Scientist: The starting design is an antibody Fv against the light-independent protochlorophyllide reductase subunit B-like C-terminal domain-containing protein of a Gemmatimonadota bacterium, possibly just one domain of it.

Target: MVTTGRDDAFTDDGQRTTEGAPAWSAAAQERLGRVPGFVRGMVKKIYADYARERGIAEITPAVMDTARAELGLEGM

Starting Fv: VH: EVQLVESGGGVVQPGRSLRLSCAASGFTFKGSLMHWVRQAPGKGLEWVAVIVDSEYYLYYADSVKGRFTISRDNSKSTLYLQMNNLRAEDTAVYYCARLSFDYDDDDGNTPDIEMYWGQGTLVTVSS VL: QSVLTQPPSVSAAPGQKVTISCSGSSSDVNIDDASWYQQLPGTAPKLLIYDTNKRPSGIPDRFSGSKSGTSATLGITGLQTGDEADYYCGTRDSSNSPVVFGGGTKLTVL

In silico complex, binder last:
Amino acid sequence: MVTTGRDDAFTDDGQRTTEGAPAWSAAAQERLGRVPGFVRGMVKKIYADYARERGIAEITPAVMDTARAELGLEGM
Amino acid sequence: EVQLVESGGGVVQPGRSLRLSCAASGFTFKGSLMHWVRQAPGKGLEWVAVIVDSEYYLYYADSVKGRFTISRDNSKSTLYLQMNNLRAEDTAVYYCARLSFDYDDDDGNTPDIEMYWGQGTLVTVSS
Amino acid sequence: QSVLTQPPSVSAAPGQKVTISCSGSSSDVNIDDASWYQQLPGTAPKLLIYDTNKRPSGIPDRFSGSKSGTSATLGITGLQTGDEADYYCGTRDSSNSPVVFGGGTKLTVL
Repeated sequence: MVTTGRDDAFTDDGQRTTEGAPAWSAAAQERLGRVPGFVRGMVKKIYADYARERGIAEITPAVMDTARAELGLEGM
Repeated sequence: EVQLVESGGGVVQPGRSLRLSCAASGFTFKGSLMHWVRQAPGKGLEWVAVIVDSEYYLYYADSVKGRFTISRDNSKSTLYLQMNNLRAEDTAVYYCARLSFDYDDDDGNTPDIEMYWGQGTLVTVSS
Repeated sequence: QSVLTQPPSVSAAPGQKVTISCSGSSSDVNIDDASWYQQLPGTAPKLLIYDTNKRPSGIPDRFSGSKSGTSATLGITGLQTGDEADYYCGTRDSSNSPVVFGGGTKLTVL
């Protein structure tokens, strides 16, 4: 299983315990893949941070929908 | 019609501050992913900063971290860039930009991707 | 300094085809995410291509993108005088910046 975007850009190394990046379902990876490349890393970090803060282990399209609604994001 | 209009550019000495504004209209501003991108005279493009919503999802290019602050006021449909401790290398035209795409196409079509830019405002940092 | 290298200029006659290359110079450059921007004289940039070869709505199919090895390529066929512009490639880098831009290529239509 290969997960794209699980690079060091999403690792939190601050005061809290560092955990691995949350998993991305295949459908969520496809949805993320529609984001233009120049902002995809930042968009991926937004969803990863959202999931980590809430203890969500896997990012699915439903998680992304909930994050959009809670954060007021358009078009993500 | 989507419009983005930047203002607040000017000539300043190194070490001073400027605040740029980007007035937005023609779309629902709250929840829009907003960017600042700059272009030094005769040079290429450099991404500067992005804001998702005012709830702590702010990201900056390394070249401006600690000096620039992106913010927004959704009640005024306005994006801001506070630029402190300006340097000659910050001389550029500053563009605000909006990226959006729409997932809600119920007929199975790929969502349209849209990217809008203002016309820019010039900042000159000169001794 | 740009980690993405583009030729400074290219030229071709109306109706012809031109290609513009964008080469990554470090392991941190992800050419699979290449995007291309058109900047007409005196205007803001416009997104032409994203994810190597995808066109946003409203971009005519005479603009195309491809990759080979560590390089991305923008192709423009049926050149028109209105295509005379600066063209930039972009991709994300390893530093959490959303995009790193190439230095740009000036297209002259002769």

How does it sit?

Colleague: It has no reliable placement on the target. All structures and outcomes here are predictions, untested by experiment. Numbering is sequential along each chain, with H: for heavy, L: for light and no prefix for the target. Each step builds on the best design so far, the reference.

Scientist: What does H:L99R do in CDR-H3?

Colleague: It ranks worse. The pose is uncertain with either leucine or the charged arginine, so contacts cannot explain why.

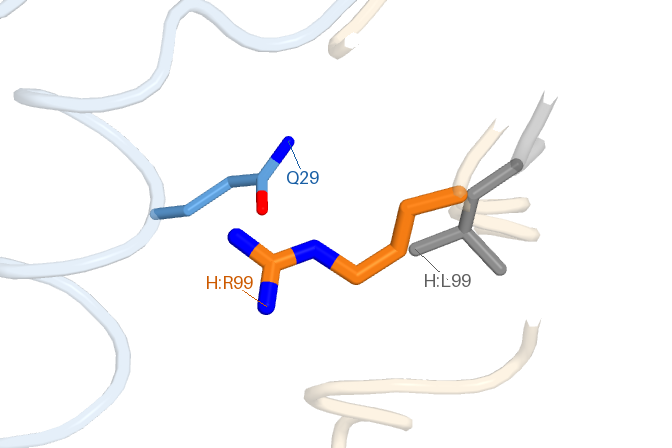
H:L99R near target Q29, with the old binder overlaid on the new pose, the old side chain gray, the new one orange and target residues blue. In every panel, a dashed line is a polar contact in that particular model; the text counts only contacts that most of the models share.

Scientist: And H:H35N in CDR-H1 with H:I113H in CDR-H3?

Colleague: The ranking is about level. H:N35 grazes M42, and H:H113 finds no lasting partner. The start remains the reference.

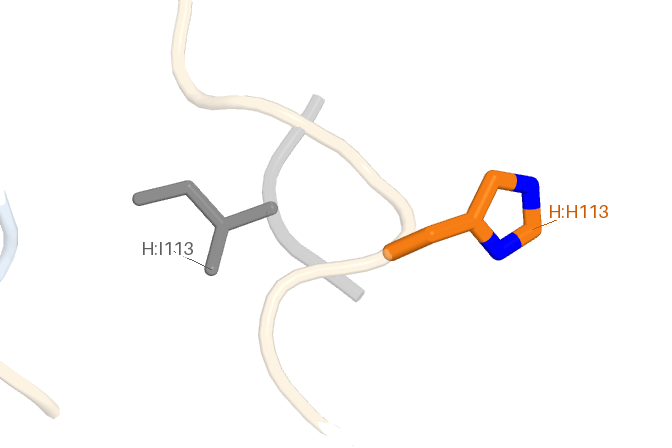
H:I113H, with the old binder overlaid on the new pose and no target residue near enough to draw.

Scientist: What about H:V50I in CDR-H2 with L:P98L in CDR-L3?

Colleague: The predicted effect is roughly neutral. H:I50 rests against M42, while L:L98 makes no consistent contact. Neither is kept.

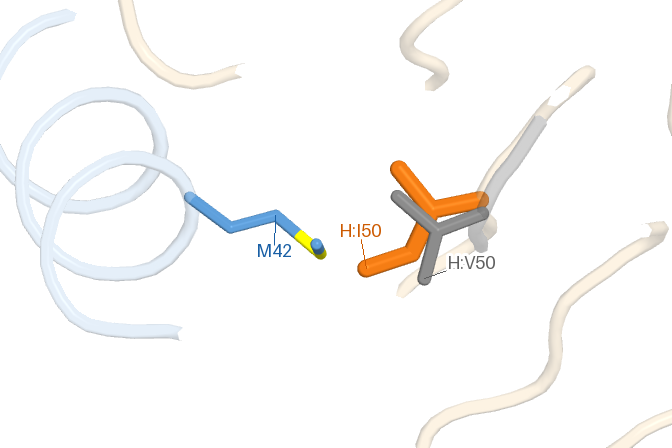
H:V50I beside target M42, with the old binder overlaid on the new pose.

Scientist: How does H:Y59W fare in CDR-H2?

Colleague: It ranks better and becomes the reference. Tryptophan's broad ring suits a flexible, nonpolar methionine and may help settle the pose, though its faint contact with M42 is a thin explanation.

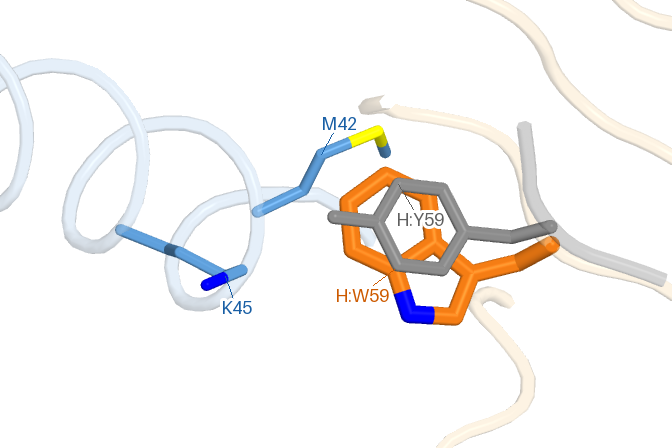
H:Y59W with target M42 and K45, the old binder overlaid on the new pose.

Scientist: Next, H:Y103I and H:D107P, both in CDR-H3?

Colleague: The pair is computed to be favorable and is carried forward. H:Y103 lay against V35 and M76. Isoleucine keeps those, adds R31 and R34, and forms a backbone-to-backbone hydrogen bond with G75, which H:D102 now also meets. H:P107 brushes E30 and R34, where aspartate had no stable contact. A smaller side chain may let the loop approach, and proline may stiffen it, but the credit cannot be divided.

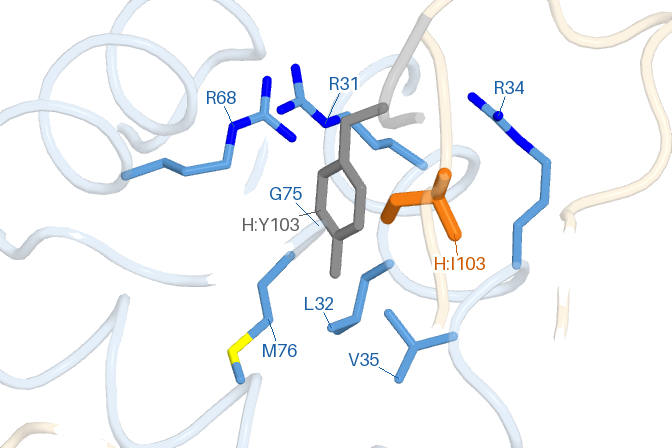
H:Y103I among target R31, R34, V35, G75 and M76.

Scientist: And H:G31R in CDR-H1 with H:F101Y in CDR-H3?

Colleague: They rank lower. H:R31 leans on L71 and G72 but loses glycine's backbone hydrogen bond to E74. H:Y101 keeps phenylalanine's partners, V35, P36, G75 and M76, while bringing a hydroxyl into largely nonpolar surroundings. H:L33 also leaves V39, and the H:D102 contact and H:I103 bond with G75 disappear. Either substitution could be disturbing the fit.

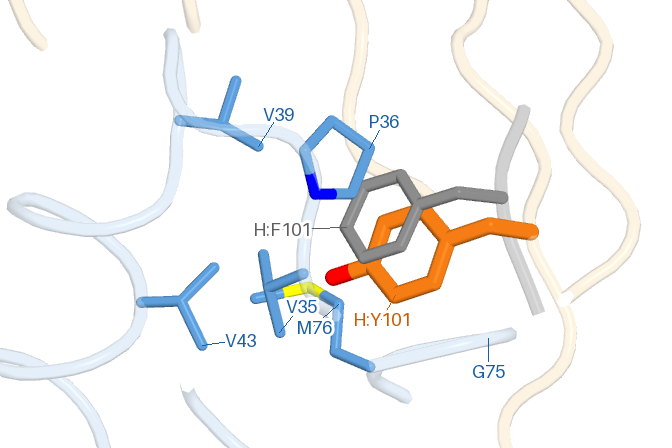
H:F101Y among target V35, P36, V39, G75 and M76.

Scientist: What of H:L99F with H:D102N, in CDR-H3?

Colleague: The predicted effect is negative. Phenylalanine adds P36 to leucine's contacts with F38 and V39, and H:F101 gains V39, but H:N102 only skims G75, where aspartate packed. The ring may crowd the site, or the lost charge may matter; the contacts don't decide it.

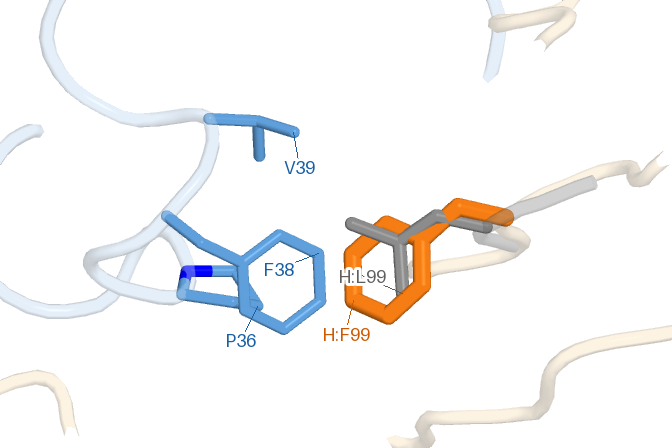
H:L99F against target P36, F38 and V39.

Scientist: How about H:V52T in CDR-H2?

Colleague: That ranks worse. Valine nestles among M42, I46 and M76, whereas threonine meets L73 instead. H:Y56 gains I46, L71 and a hydrogen bond to E53, but H:Y57 loses D49 and H:W59 loses M42. Replacing a methyl with a hydroxyl probably suits this greasy patch poorly.

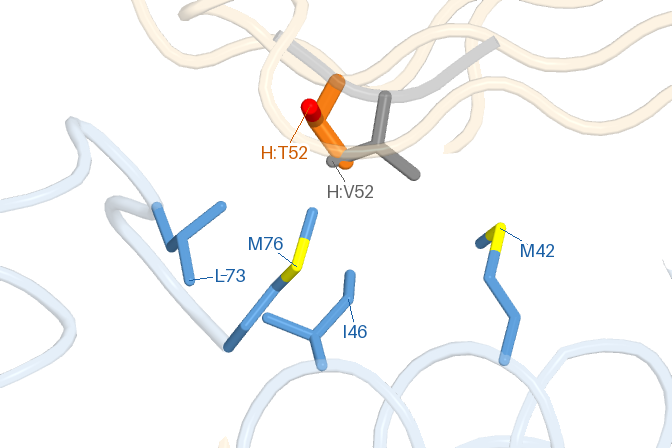
H:V52T with target M42, I46, L73 and M76.

Scientist: And H:D105P in CDR-H3 with L:R92W in CDR-L3?

Colleague: They rank about the same, so the reference stands. Aspartate hardly reached R34; proline hydrogen-bonds to it through the backbone and packs against R34 and V35. Tryptophan trades arginine's glancing contacts with G37 and G41 for packing against F10, F38 and G41. But the pose moves, and gains elsewhere come with broken hydrogen bonds from H:G31 to E74 and H:Y57 to D49. These changes may cancel.

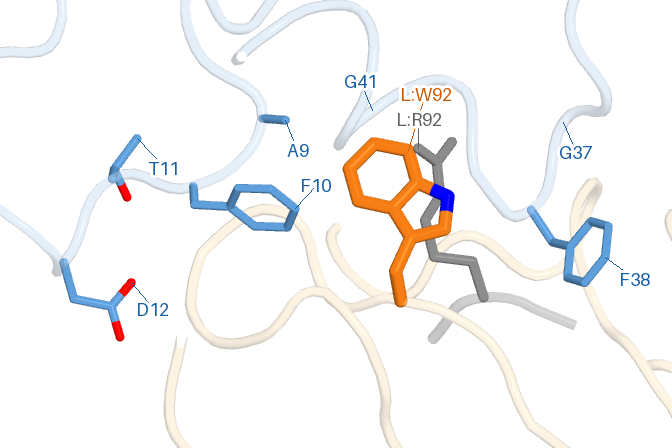
L:R92W with target F10, G37, F38 and G41.

Scientist: What do H:Y56R in CDR-H2 and L:V99P in CDR-L3 do?

Colleague: They rank far higher and give the new reference. Tyrosine had no dependable partner, while arginine forms salt bridges with D49 and E53, acidic residues a helical turn apart. L:P99 contacts F38, as valine did. The charge pairing is the likelier cause, though neither substitution is seen alone.

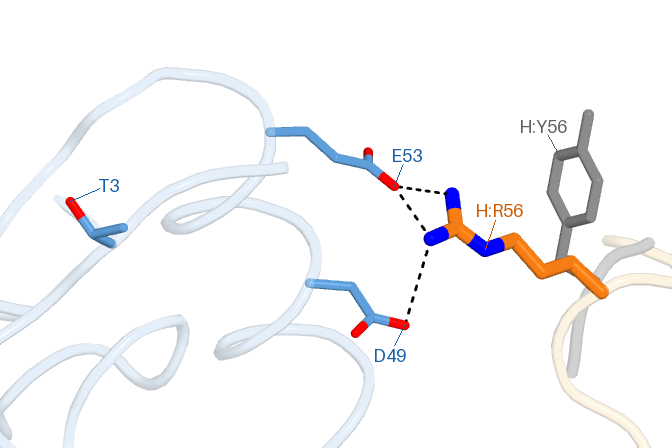
H:Y56R with target T3, D49 and E53.

Scientist: What if H:W59Y restores the original tyrosine?

Colleague: It is computed to be strongly unfavorable. Tryptophan covers M42 and K45. Tyrosine keeps K45, adds I46 and hydrogen-bonds to D49, but abandons M42. The binder shifts, making some new contacts while separating H:G31 from E74, H:L33 from V39 and H:V52 from M76. This fits the earlier gain: the larger ring seems to hold the arrangement in place.

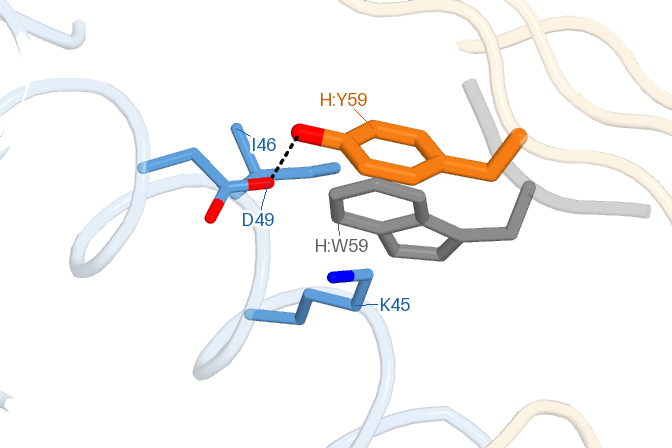
H:W59Y with target K45, I46 and D49, the old binder overlaid on the new pose.

Scientist: And L:R92W alone, on this reference?

Colleague: It ranks far worse. Arginine sits against G37, close to the similarly charged R40. Tryptophan removes that pairing, contacts G37, F38 and V39, and hydrogen-bonds to the backbone of G37 and F38. These apparent gains don't explain the drop, and the substitution was tolerated alongside H:D105P on the earlier reference, so context seems to matter.

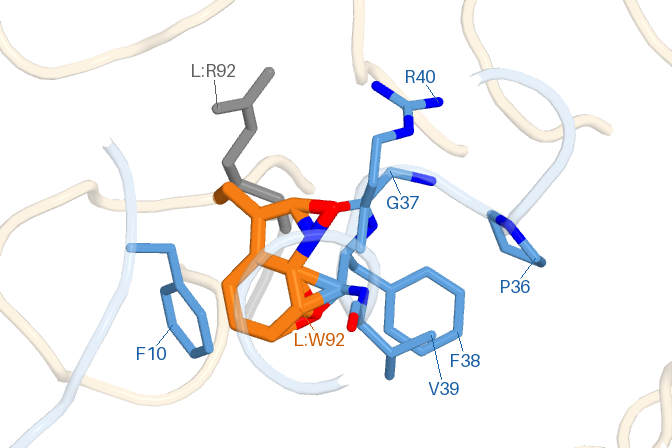
L:R92W with target P36, G37, F38, V39 and R40.

Scientist: What about L:D51P in CDR-L2 with L:D93G in CDR-L3?

Colleague: The pair ranks lower. L:D51 touched P36, hydrogen-bonded to the G37 backbone and formed a salt bridge with R40. L:D93 packed against F38, V39 and G41 and hydrogen-bonded to the backbone of G37, R40, G41 and M42. Neither replacement holds a contact, and the pose changes. New bonds from L:D33 and L:Y50 to G37 apparently cannot replace carboxylates that suit arginine and the exposed amides where a helix begins.

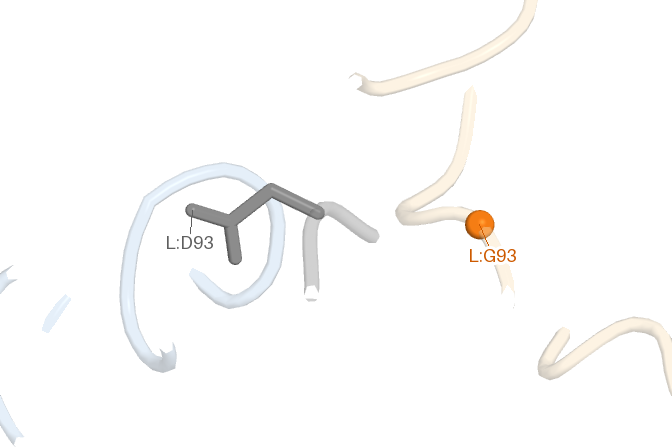
L:D93G, with the old binder overlaid on the new pose and no target residue near enough to draw.

Scientist: How do H:D53S in CDR-H2 and H:D104G in CDR-H3 fare?

Colleague: The predicted effect is strongly negative. The aspartates only grazed L71 and R34, respectively. Serine brushes L71, G72 and L73, and glycine's backbone bonds to R34. H:D106 and H:G108 gain backbone bonds too, but H:W47 loses F38 and H:L99 loses P36. Perhaps the aspartates help shape loops that support this packing.

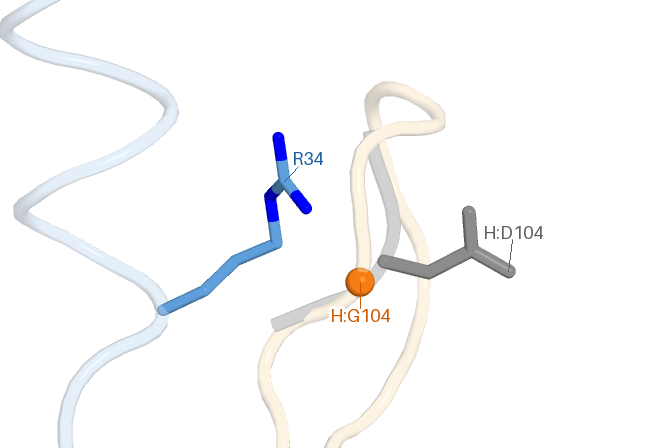
H:D104G beside target R34.

Scientist: And H:V52T with H:S54N, in CDR-H2?

Colleague: They rank far lower. Threonine again gives up M42 and M76, keeping only light contact with I46, L71 and L73. Serine had no firm partner; asparagine bonds to the E70 backbone and rests on L71. Meanwhile H:W47 leaves F38, and H:R56 loses its D49 salt bridge. The loop seems drawn away from its better partners.

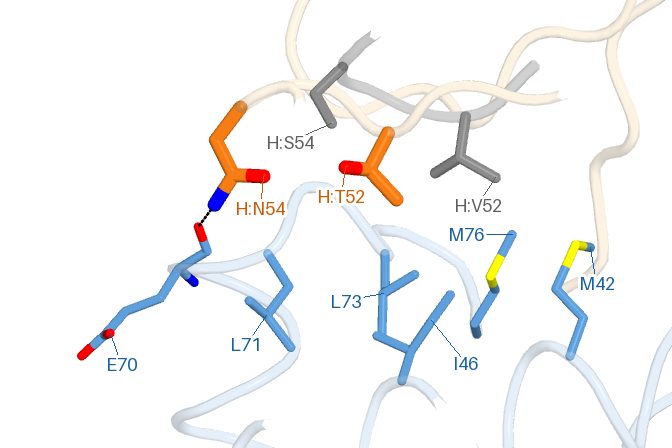
H:V52T and H:S54N with target M42, I46, E70, L71, L73 and M76.

Scientist: Which design comes out best overall?

Colleague: The one carrying H:Y56R, H:Y59W, H:Y103I, H:D107P and L:V99P. It ranks far better than the start, with a confidently predicted interface.

Final Fv: VH: EVQLVESGGGVVQPGRSLRLSCAASGFTFKGSLMHWVRQAPGKGLEWVAVIVDSERYLWYADSVKGRFTISRDNSKSTLYLQMNNLRAEDTAVYYCARLSFDIDDDPGNTPDIEMYWGQGTLVTVSS VL: QSVLTQPPSVSAAPGQKVTISCSGSSSDVNIDDASWYQQLPGTAPKLLIYDTNKRPSGIPDRFSGSKSGTSATLGITGLQTGDEADYYCGTRDSSNSPPVFGGGTKLTVL

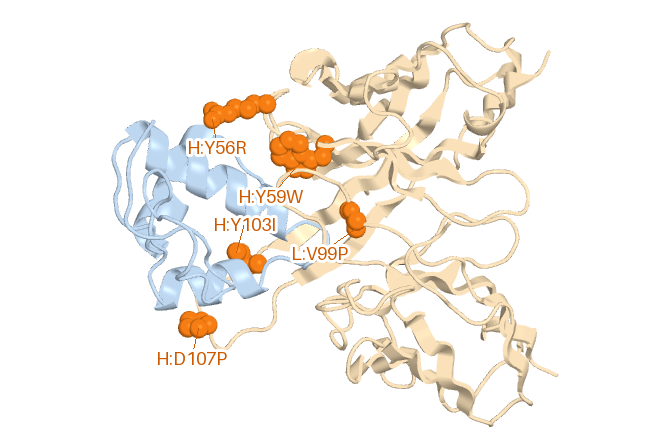
The final complex, with the target pale blue, the binder pale orange and side chains that differ from the start as orange spheres.

Scientist: So what does this target want?

Colleague: The predictions favor nonpolar cover for the V35 to V39 loop, M42, I46 and M76. That means aliphatic side chains at H:33, H:52, H:99 and H:103, phenylalanine at H:101 and tryptophan at H:59, with H:W47 and L:P99 against F38. Around that core, they favor arginine at H:56 facing D49 and E53, aspartates at L:51 and L:93 for R40 and the nearby backbone, and glycine at H:31 beside E74.

They disfavor threonine at H:52, tyrosine at H:59 and, in this design, tryptophan at L:92. On the evidence of paired substitutions, they also caution against stripping out loop aspartates, and against extra hydrogen bonds that come at the expense of the core packing.